# A nanobody against dTDP-4-dehydrorhamnose 3,5-epimerase

The target is dTDP-4-dehydrorhamnose 3,5-epimerase from an Acidimicrobiaceae bacterium.

Target sequence: MKLLREPLPGLLEFEFAIHGDDRGSFRETFNRATLAGFGVGLDIMQDNESWSASRGTIRGLHLQTGEAAQGKLIRVTRGRVLDVALDLRPDSPTHLQHVAIELSDETPGLFWIPAGFAHGFCTLEDDTVMTYKVDAPYDPAAERTIRFDDPELGIDWPIDRADAILSDKDAVAPPLSAYLAEVTA

Starting nanobody, numbered sequentially along its chain: EVQLQASGGGFVQPGGSLRLSCAASGYTSRIFTMGWFRQAPGKEREFVSAISDLKGDTTYYADSVKGRFTISRDNSKNTVYLQMNSLRAEDTATYYCAPSRLVNKVNNAGFYAYWGQGTQVTVSS

Folding the sequences together gives this model.
């Protein structure tokens, strides 16, 4: 496993070592000691999987606040997404900046999103599967949603809102300004 | 492993044109973003142009080349071209291409992990 880049402070992109032969391939997708060597101190509490039937499915933007804040170790095991991380850490030099990155099953990528970021993605292929490990369990009281297409974010999504497949919760998510008003009060 | 190799450099007079190409070697999946950068002796590597596979092809240009350079991609999307017109002495540099999976921050060389050998462009009378 190799660190490729750090697009925002603490936001890390890794590459797998893939060992192939005529039968297929092998890769190590998680190693606690290796990740700790890059400053990713994971105490993995939960491992999640999403399957999205249709291209153009958007999930997010989501985070958990306070003591329930989550770091997320993300990969795509089938298909392709545009993955988005938004820095919401109040003391960050990159507060309110985002990164949008392509993740797919064809490229050996693993994406670390530290606590204090909001996360979302748009599927670029049908039957897309994303898995991610988190270092804090789900806490519905701490969960926050932010409107994925808020103009103040400046995120270039691959589809327009009218074409996006959204959950009811994501479809009515509050704007960024509502989140900022809540956490600064 | 996948590498992008720049080619098509050479000597040209001011006002002339060159076409650079950037091709992947080996087998690879689709490359989402390809960036062009250049470096003159004693200077830092600077952004020239990029193309991303977002809403079709999305193109980006440094202000210093906008209107003179055109980036394009062939149907395979693993070969990228930089058409350089109206060349000036200050365009003299080694030109590099590199892949990325980012669709924003494409103008920052620090966000490109893999670099091939460059191709020299010399603009002189």
């Amino acid at each position: 496993m190799k660190l490729l880049r750090e697009p925002l402070p603490g936001l890390l992109e890794f590459e797998f070592a893939i060992h192939g032969d005529d039968r297929g391939s092998f890769r190590e997708t998680f190693n606690r000691a290796t990740l700790a060597g890059f400053g990713v101190g994971l105490d993995i509490m939960q491992d999640n999987e999403s399957w999205s039937a249709s291209r153009g499915t958007i999930r997010g933007l989501h985070l958990q606040t306070g003591e329930a804040a989550q770091g997320k170790l993300i990969r795509v095991t089938r298909g392709r997404v545009l993955d988005v991380a938004l820095d919401l850490r109040p003391d960050s030099p990159t507060h309110l900046q985002h990164v949008a990155i392509e993740l797919s099953d064809e490229t050996p990528g693993l994406f670390w999103i530290p606590a204090g970021f909001a996360h979302g993605f748009c599927t670029l292929e049908d039957d897309t599967v994303m898995t991610y490990k988190v270092d804090a369990p789900y806490d519905p009281a701490a969960e926050r949603t932010i409107r994925f297409d808020d103009p103040e974010l400046g995120i270039d999504w691959p589809i327009d809102r009218a074409d996006a497949i959204l959950s009811d919760k994501d479809a009515v998510a509050p704007p960024l300004s509502a989140y900022l008003a809540e956490v600064t009060a | 492993e996948v590498q992008l190799q720049a080619s098509g450099g050479g000597f040209v007079q001011p006002g002339g044109s060159l076409r650079l190409s950037c091709a992947a070697s080996g087998y690879t999946s689709r490359i989402f973003t390809m960036g062009w950068f250049r470096q003159a002796p004693g200077k830092e590597r600077e952004f020239v142009s990029a193309i991303s596979d977002l809403k079709g092809d999305t193109t980006y240009y440094a202000d210093s080349v906008k209107g003179r350079f055109t980036i394009s991609r062939d149907n395979s999307k693993n070969t990228v071209y930089l058409q350089m017109n109206s060349l000036r002495a200050e365009d003299t540099a080694t030109y590099y291409c590199a892949p990325s999976r980012l669709v924003n921050k494409v103008n920052n060389a620090g966000f490109y992990a893999y670099w091939g050998q460059g191709t020299q462009v010399t603009v002189s009378s």

All structures and changes in binding described here are computational predictions, not measurements.

## CDR1 and CDR2

The first round makes the edit I31L in the binder's CDR1, where Ile31 has no consistent contact with the target. By the model, the variant is far less likely to bind than the starting design, which is retained. No reliable pose emerges, and the contacts do not explain why. Isoleucine's β-branched shape may help set the loop's conformation.

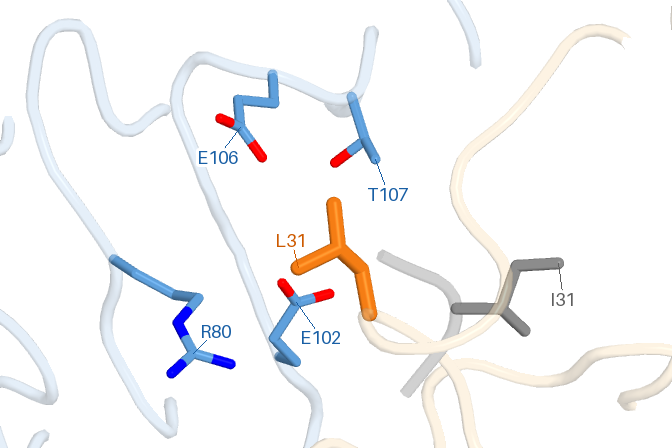
I31L overlaid on the earlier pose near target Arg80, Glu102, Glu106 and Thr107, with the old side chain gray, the new one orange and target residues blue. Each close-up shows one of several predicted models, with close polar atoms joined by dashes; the text counts only contacts that most of the models share.

Next comes T58K in CDR2, at a threonine that makes no lasting target contact. The edit is predicted to stabilize the complex, and this variant becomes the working design. Lys58 forms a salt bridge with Asp156 in a target loop, while the binder's Phe32 gains contact with target Leu124. The long, positive side chain probably reaches a carboxylate that threonine could not.

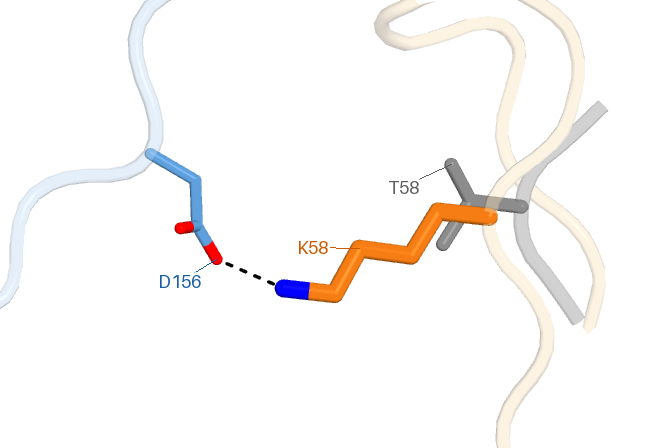
T58K with target Asp156.

## The target's strands and flanking loops

R101I replaces a CDR3 arginine that forms a salt bridge with target Glu13 and lies against target Ile101 and Glu102. It also pairs backbone to backbone with Glu102 and hydrogen-bonds to the backbone of target Thr107. Predicted binding is far worse, so Arg101 stays. The model finds no dependable pose, plausibly because isoleucine has neither the reach nor the charge to maintain this network.

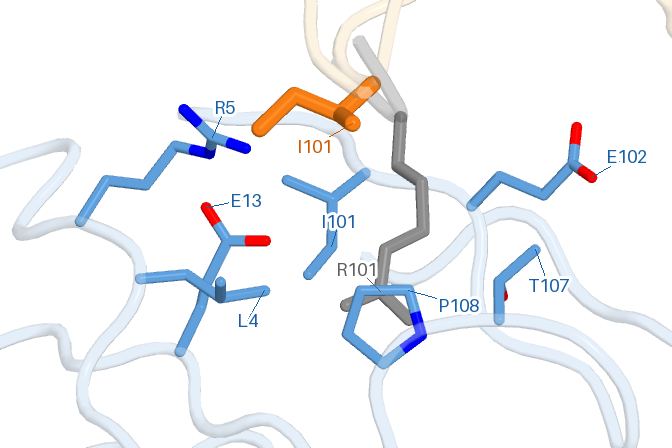
R101I with target Arg5, Glu13, Ile101, Glu102 and Thr107.

In CDR1, S29G removes a hydroxyl that hydrogen-bonds to target Glu106. Predicted binding is essentially unchanged, and the working design keeps serine. Gly29 only grazes Glu106, and the binder's Phe32 loses contact with target Leu124. Neither interaction seems to contribute much, perhaps because water readily replaces a hydrogen bond to a loop glutamate.

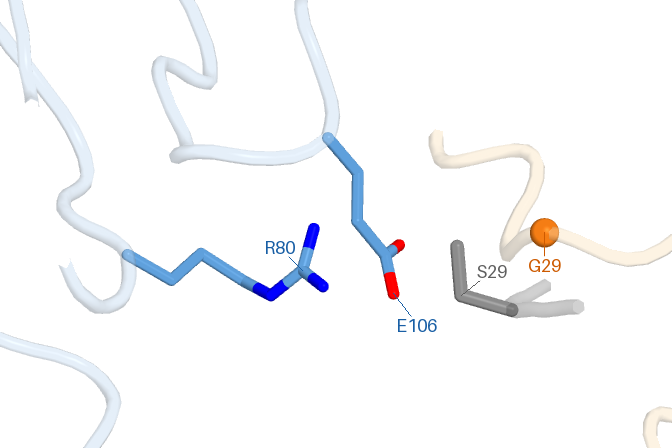
S29G with target Arg80 and Glu106.

The following round tests A113D in CDR3, where alanine just brushes target Leu4 and Arg5. The model rates this variant more likely to bind, and the edit is carried forward. Asp113 makes a salt bridge with Arg5. The binder's Arg101 gains a hydrogen bond to the backbone of target Glu102, while its Phe111 loses a backbone hydrogen bond to Arg5. The new charge pair probably outweighs that loss.

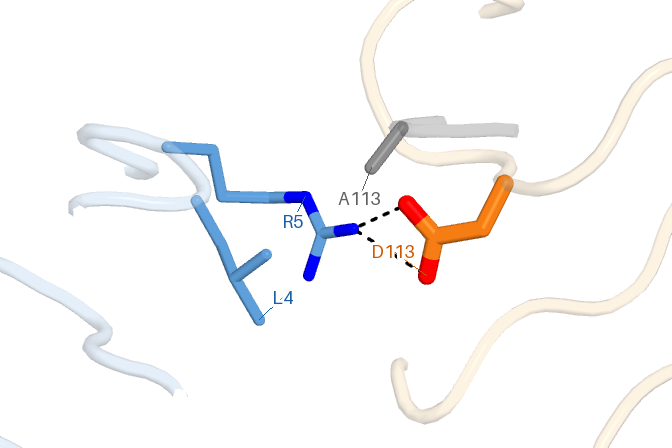
A113D with target Leu4 and Arg5.

K55E reverses a charge in CDR2, where Lys55 rests against target Pro158 and Ile159 and pairs with Asp160. The edit is predicted to destabilize the complex severely and is dropped. No credible pose is found. Glutamate would forfeit the salt bridge and face a loop carrying both Asp156 and Asp160, so repulsion is the likely cause.

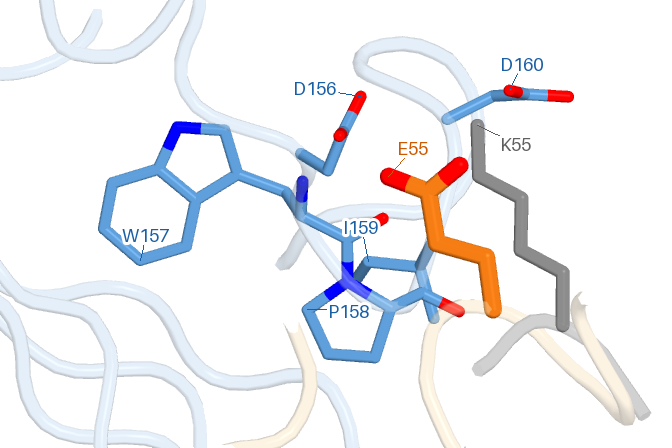
K55E overlaid on the earlier pose, beside the target segment from Asp156 to Asp160.

## CDR3 around target Arg5

L102Y enlarges a CDR3 side chain that leans on target Ile101. The variant is predicted to bind better and becomes the working design. Tyr102 keeps that contact, extends over target Arg5, Pro7, Glu13 and Val99, and hydrogen-bonds to Glu13. The binder's Gly110 also gains a backbone hydrogen bond to Arg5. Tyrosine appears to suit this mixed surface, with a ring for the nonpolar atoms and a hydroxyl for the carboxylate.

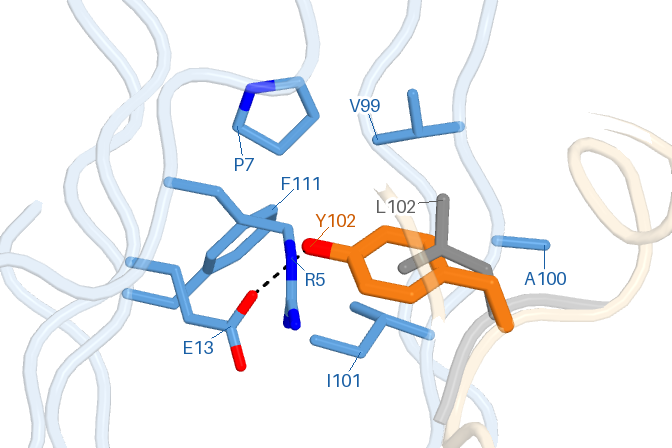
L102Y with target Arg5, Pro7, Glu13, Val99 and Ile101.

G110Y then adds a ring at the glycine whose backbone bonds to target Arg5. The model sees no real difference in binding, so glycine remains. Tyr110 preserves the backbone bond, lies against Arg5 and hydrogen-bonds to the backbone of target Glu6. These additions may be too peripheral to matter.

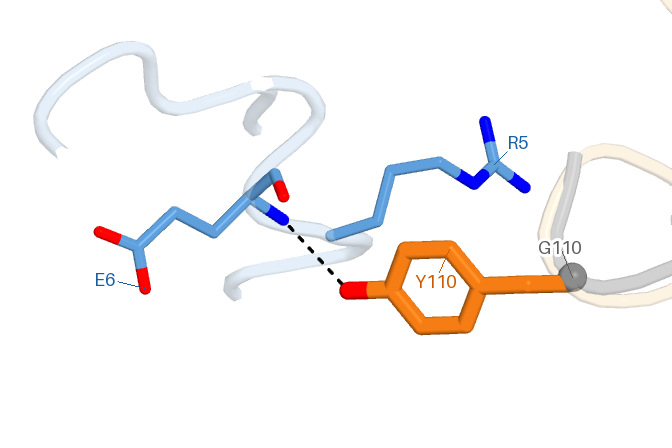
G110Y with target Arg5 and Glu6.

G110P puts a rigid residue at the same backbone contact with target Arg5. Predicted binding again holds level, and the edit is not adopted. The hydrogen bond survives. Since proline has no backbone NH to donate, the bond presumably uses the carbonyl, which glycine, tyrosine and proline all provide.

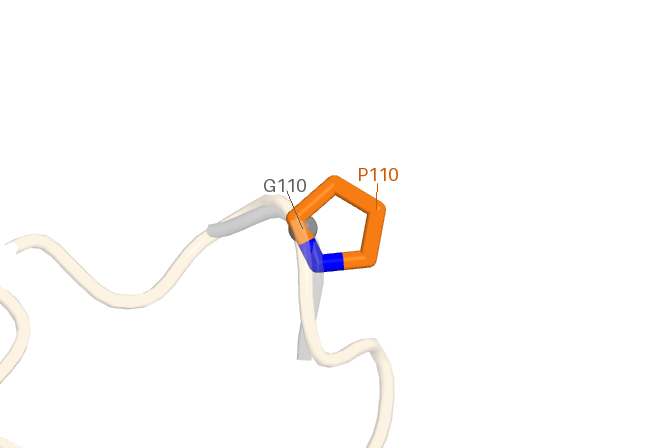
G110P, with no target residue close enough to be drawn.

Nearby in CDR3, Y112E replaces a tyrosine that only skims target Arg5. By the model, the variant is much less likely to bind, and it is set aside. Glu112 likewise skims Arg5, forming no salt bridge. The binder's Gly110 loses its bond to Arg5, and its Phe111 leaves target Pro7. Losses among these neighbors suggest that the tyrosine supports the shape of CDR3.

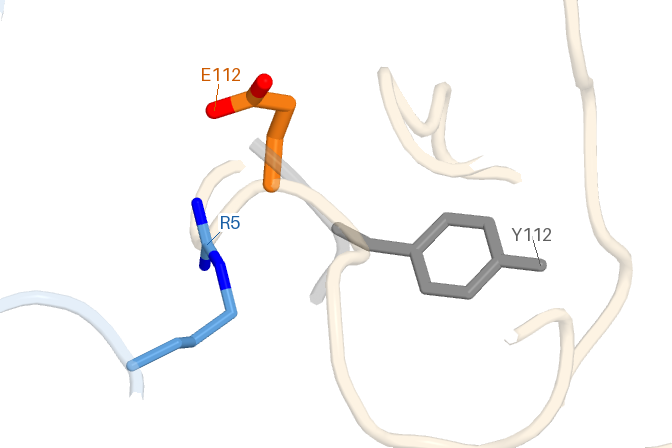
Y112E near target Arg5, with the old binder overlaid on the new pose.

Y112K tries a positive charge in place of that same tyrosine at the fringe of target Arg5. This variant is also predicted to bind far worse, so Tyr112 stays. Lys112 scarcely meets target Leu4. The binder's Phe111 again leaves target Pro7, and its Arg101 loses contact with target Ile101. With opposite charges faring alike, the missing aromatic ring is the likelier explanation.

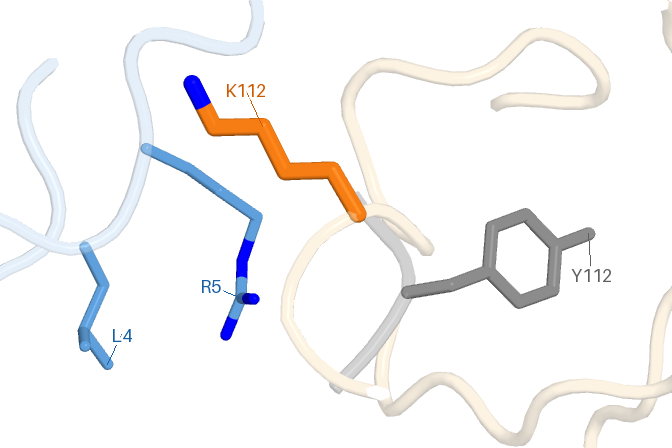
Y112K near target Leu4 and Arg5, with the old binder overlaid on the new pose.

## Side chains and backbone in CDR1 and CDR3

F32G removes a CDR1 ring that sits against target Leu82, Glu102 and Leu124. The edit is predicted to stabilize the complex and joins the working design. The backbones of binder Gly32 and Arg30 now hydrogen-bond to target Glu102, Ser29 bonds to it too, and Ile31 settles against target Leu82. Removing the bulky ring probably lets CDR1 approach the strand and gather polar groups around the glutamate.

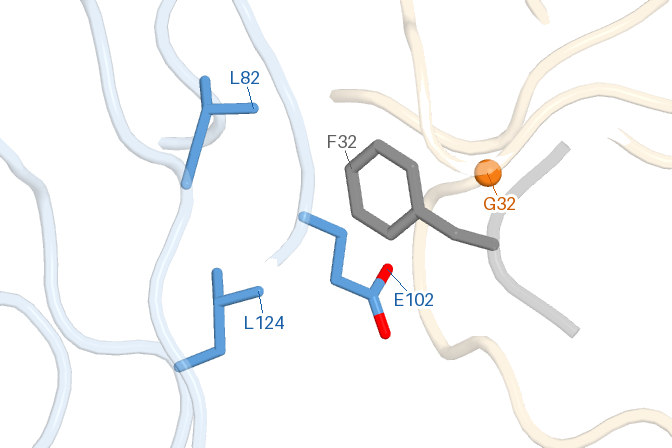
F32G with target Leu82, Glu102 and Leu124.

G110Y is tried on this updated design, where Gly110 still bonds through its backbone to target Arg5. The predicted outcome is neutral, and glycine is kept. Tyr110 makes the same contacts with target Arg5 and Glu6 as before. Binder Thr28 gains a hydrogen bond to target Glu106 and binder Phe111 meets Arg5, but binder Lys105 lets go of target Gln97 and Val99. The gains and losses may cancel.

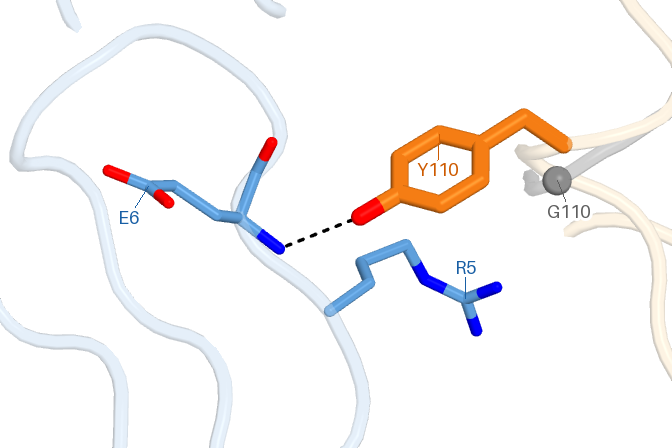
G110Y with target Arg5 and Glu6.

T28N alters a CDR1 threonine that rests on target Glu106. The variant is about as likely to bind, by the model, and Thr28 stays. Asn28 makes the same contact, suggesting that either small polar residue serves here.

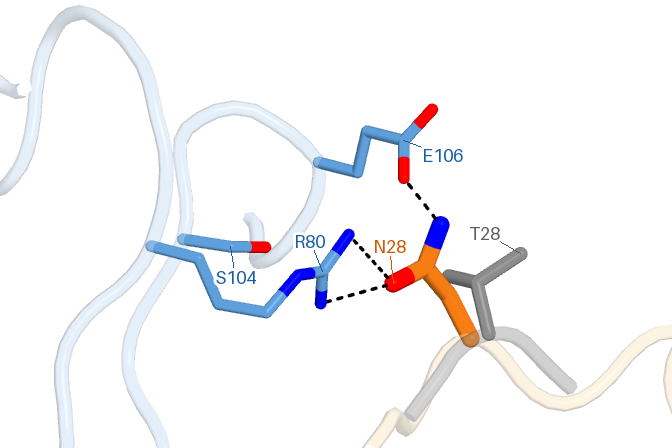
T28N with target Arg80, Ser104 and Glu106.

Y102V shrinks the CDR3 tyrosine that covers target Arg5, Pro7, Glu13, Val99 and Ile101 and hydrogen-bonds to Glu13. The model predicts worse binding, and tyrosine is retained. Val102 reaches only Ile101. Although binder Asn104 gains contact with target Ala100, binder Arg101 loses both its salt bridge to Glu13 and its contact with Ile101. Like leucine, valine seems too small and nonpolar to serve the whole patch.

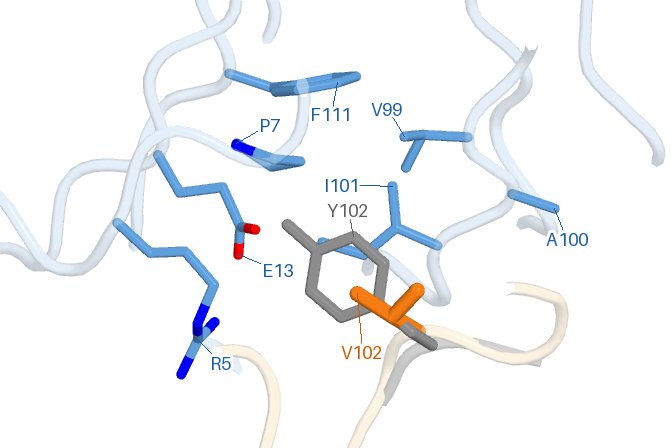
Y102V with target Arg5, Pro7, Glu13, Val99 and Ile101.

## The assembled interface

The best design overall carries F32G/T58K/L102Y/A113D. It is predicted to bind far better than the starting nanobody, with a confidently modelled interface.

Final sequence: EVQLQASGGGFVQPGGSLRLSCAASGYTSRIGTMGWFRQAPGKEREFVSAISDLKGDKTYYADSVKGRFTISRDNSKNTVYLQMNSLRAEDTATYYCAPSRYVNKVNNAGFYDYWGQGTQVTVSS

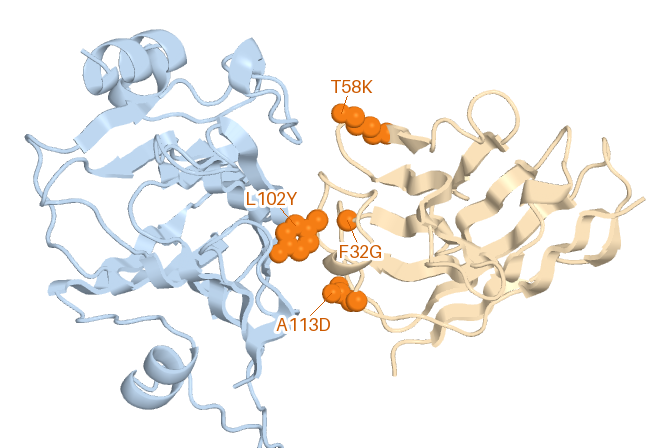
The whole final complex, with the target pale blue, the binder pale orange and side chains that differ from the start shown as orange spheres.

The predictions favor a CDR3 that runs along the target strand containing Ala100 and Glu102, pairing with its backbone through binder Val103 and Arg101. Position 101 favors a long, positive side chain for target Glu13, and position 102 favors tyrosine over leucine or valine. Aspartate at 113 complements target Arg5. Binder Val103, Asn104, Lys105 and Phe111 also line the interface, but their preferences are untested.

In CDR2, the model prefers lysines at 55 and 58, facing target Asp160 and Asp156. In CDR1, it prefers isoleucine at 31 and glycine at 32, with the backbone bonded to target Glu102. Binder positions 28, 29 and 110 tolerate the replacements tried, with no predicted gain.

The predictions argue against an acidic residue at 55, a short hydrophobic one at 101 and leucine at 31. They also disfavor either charge in place of Tyr112, which appears to matter despite hardly meeting the target.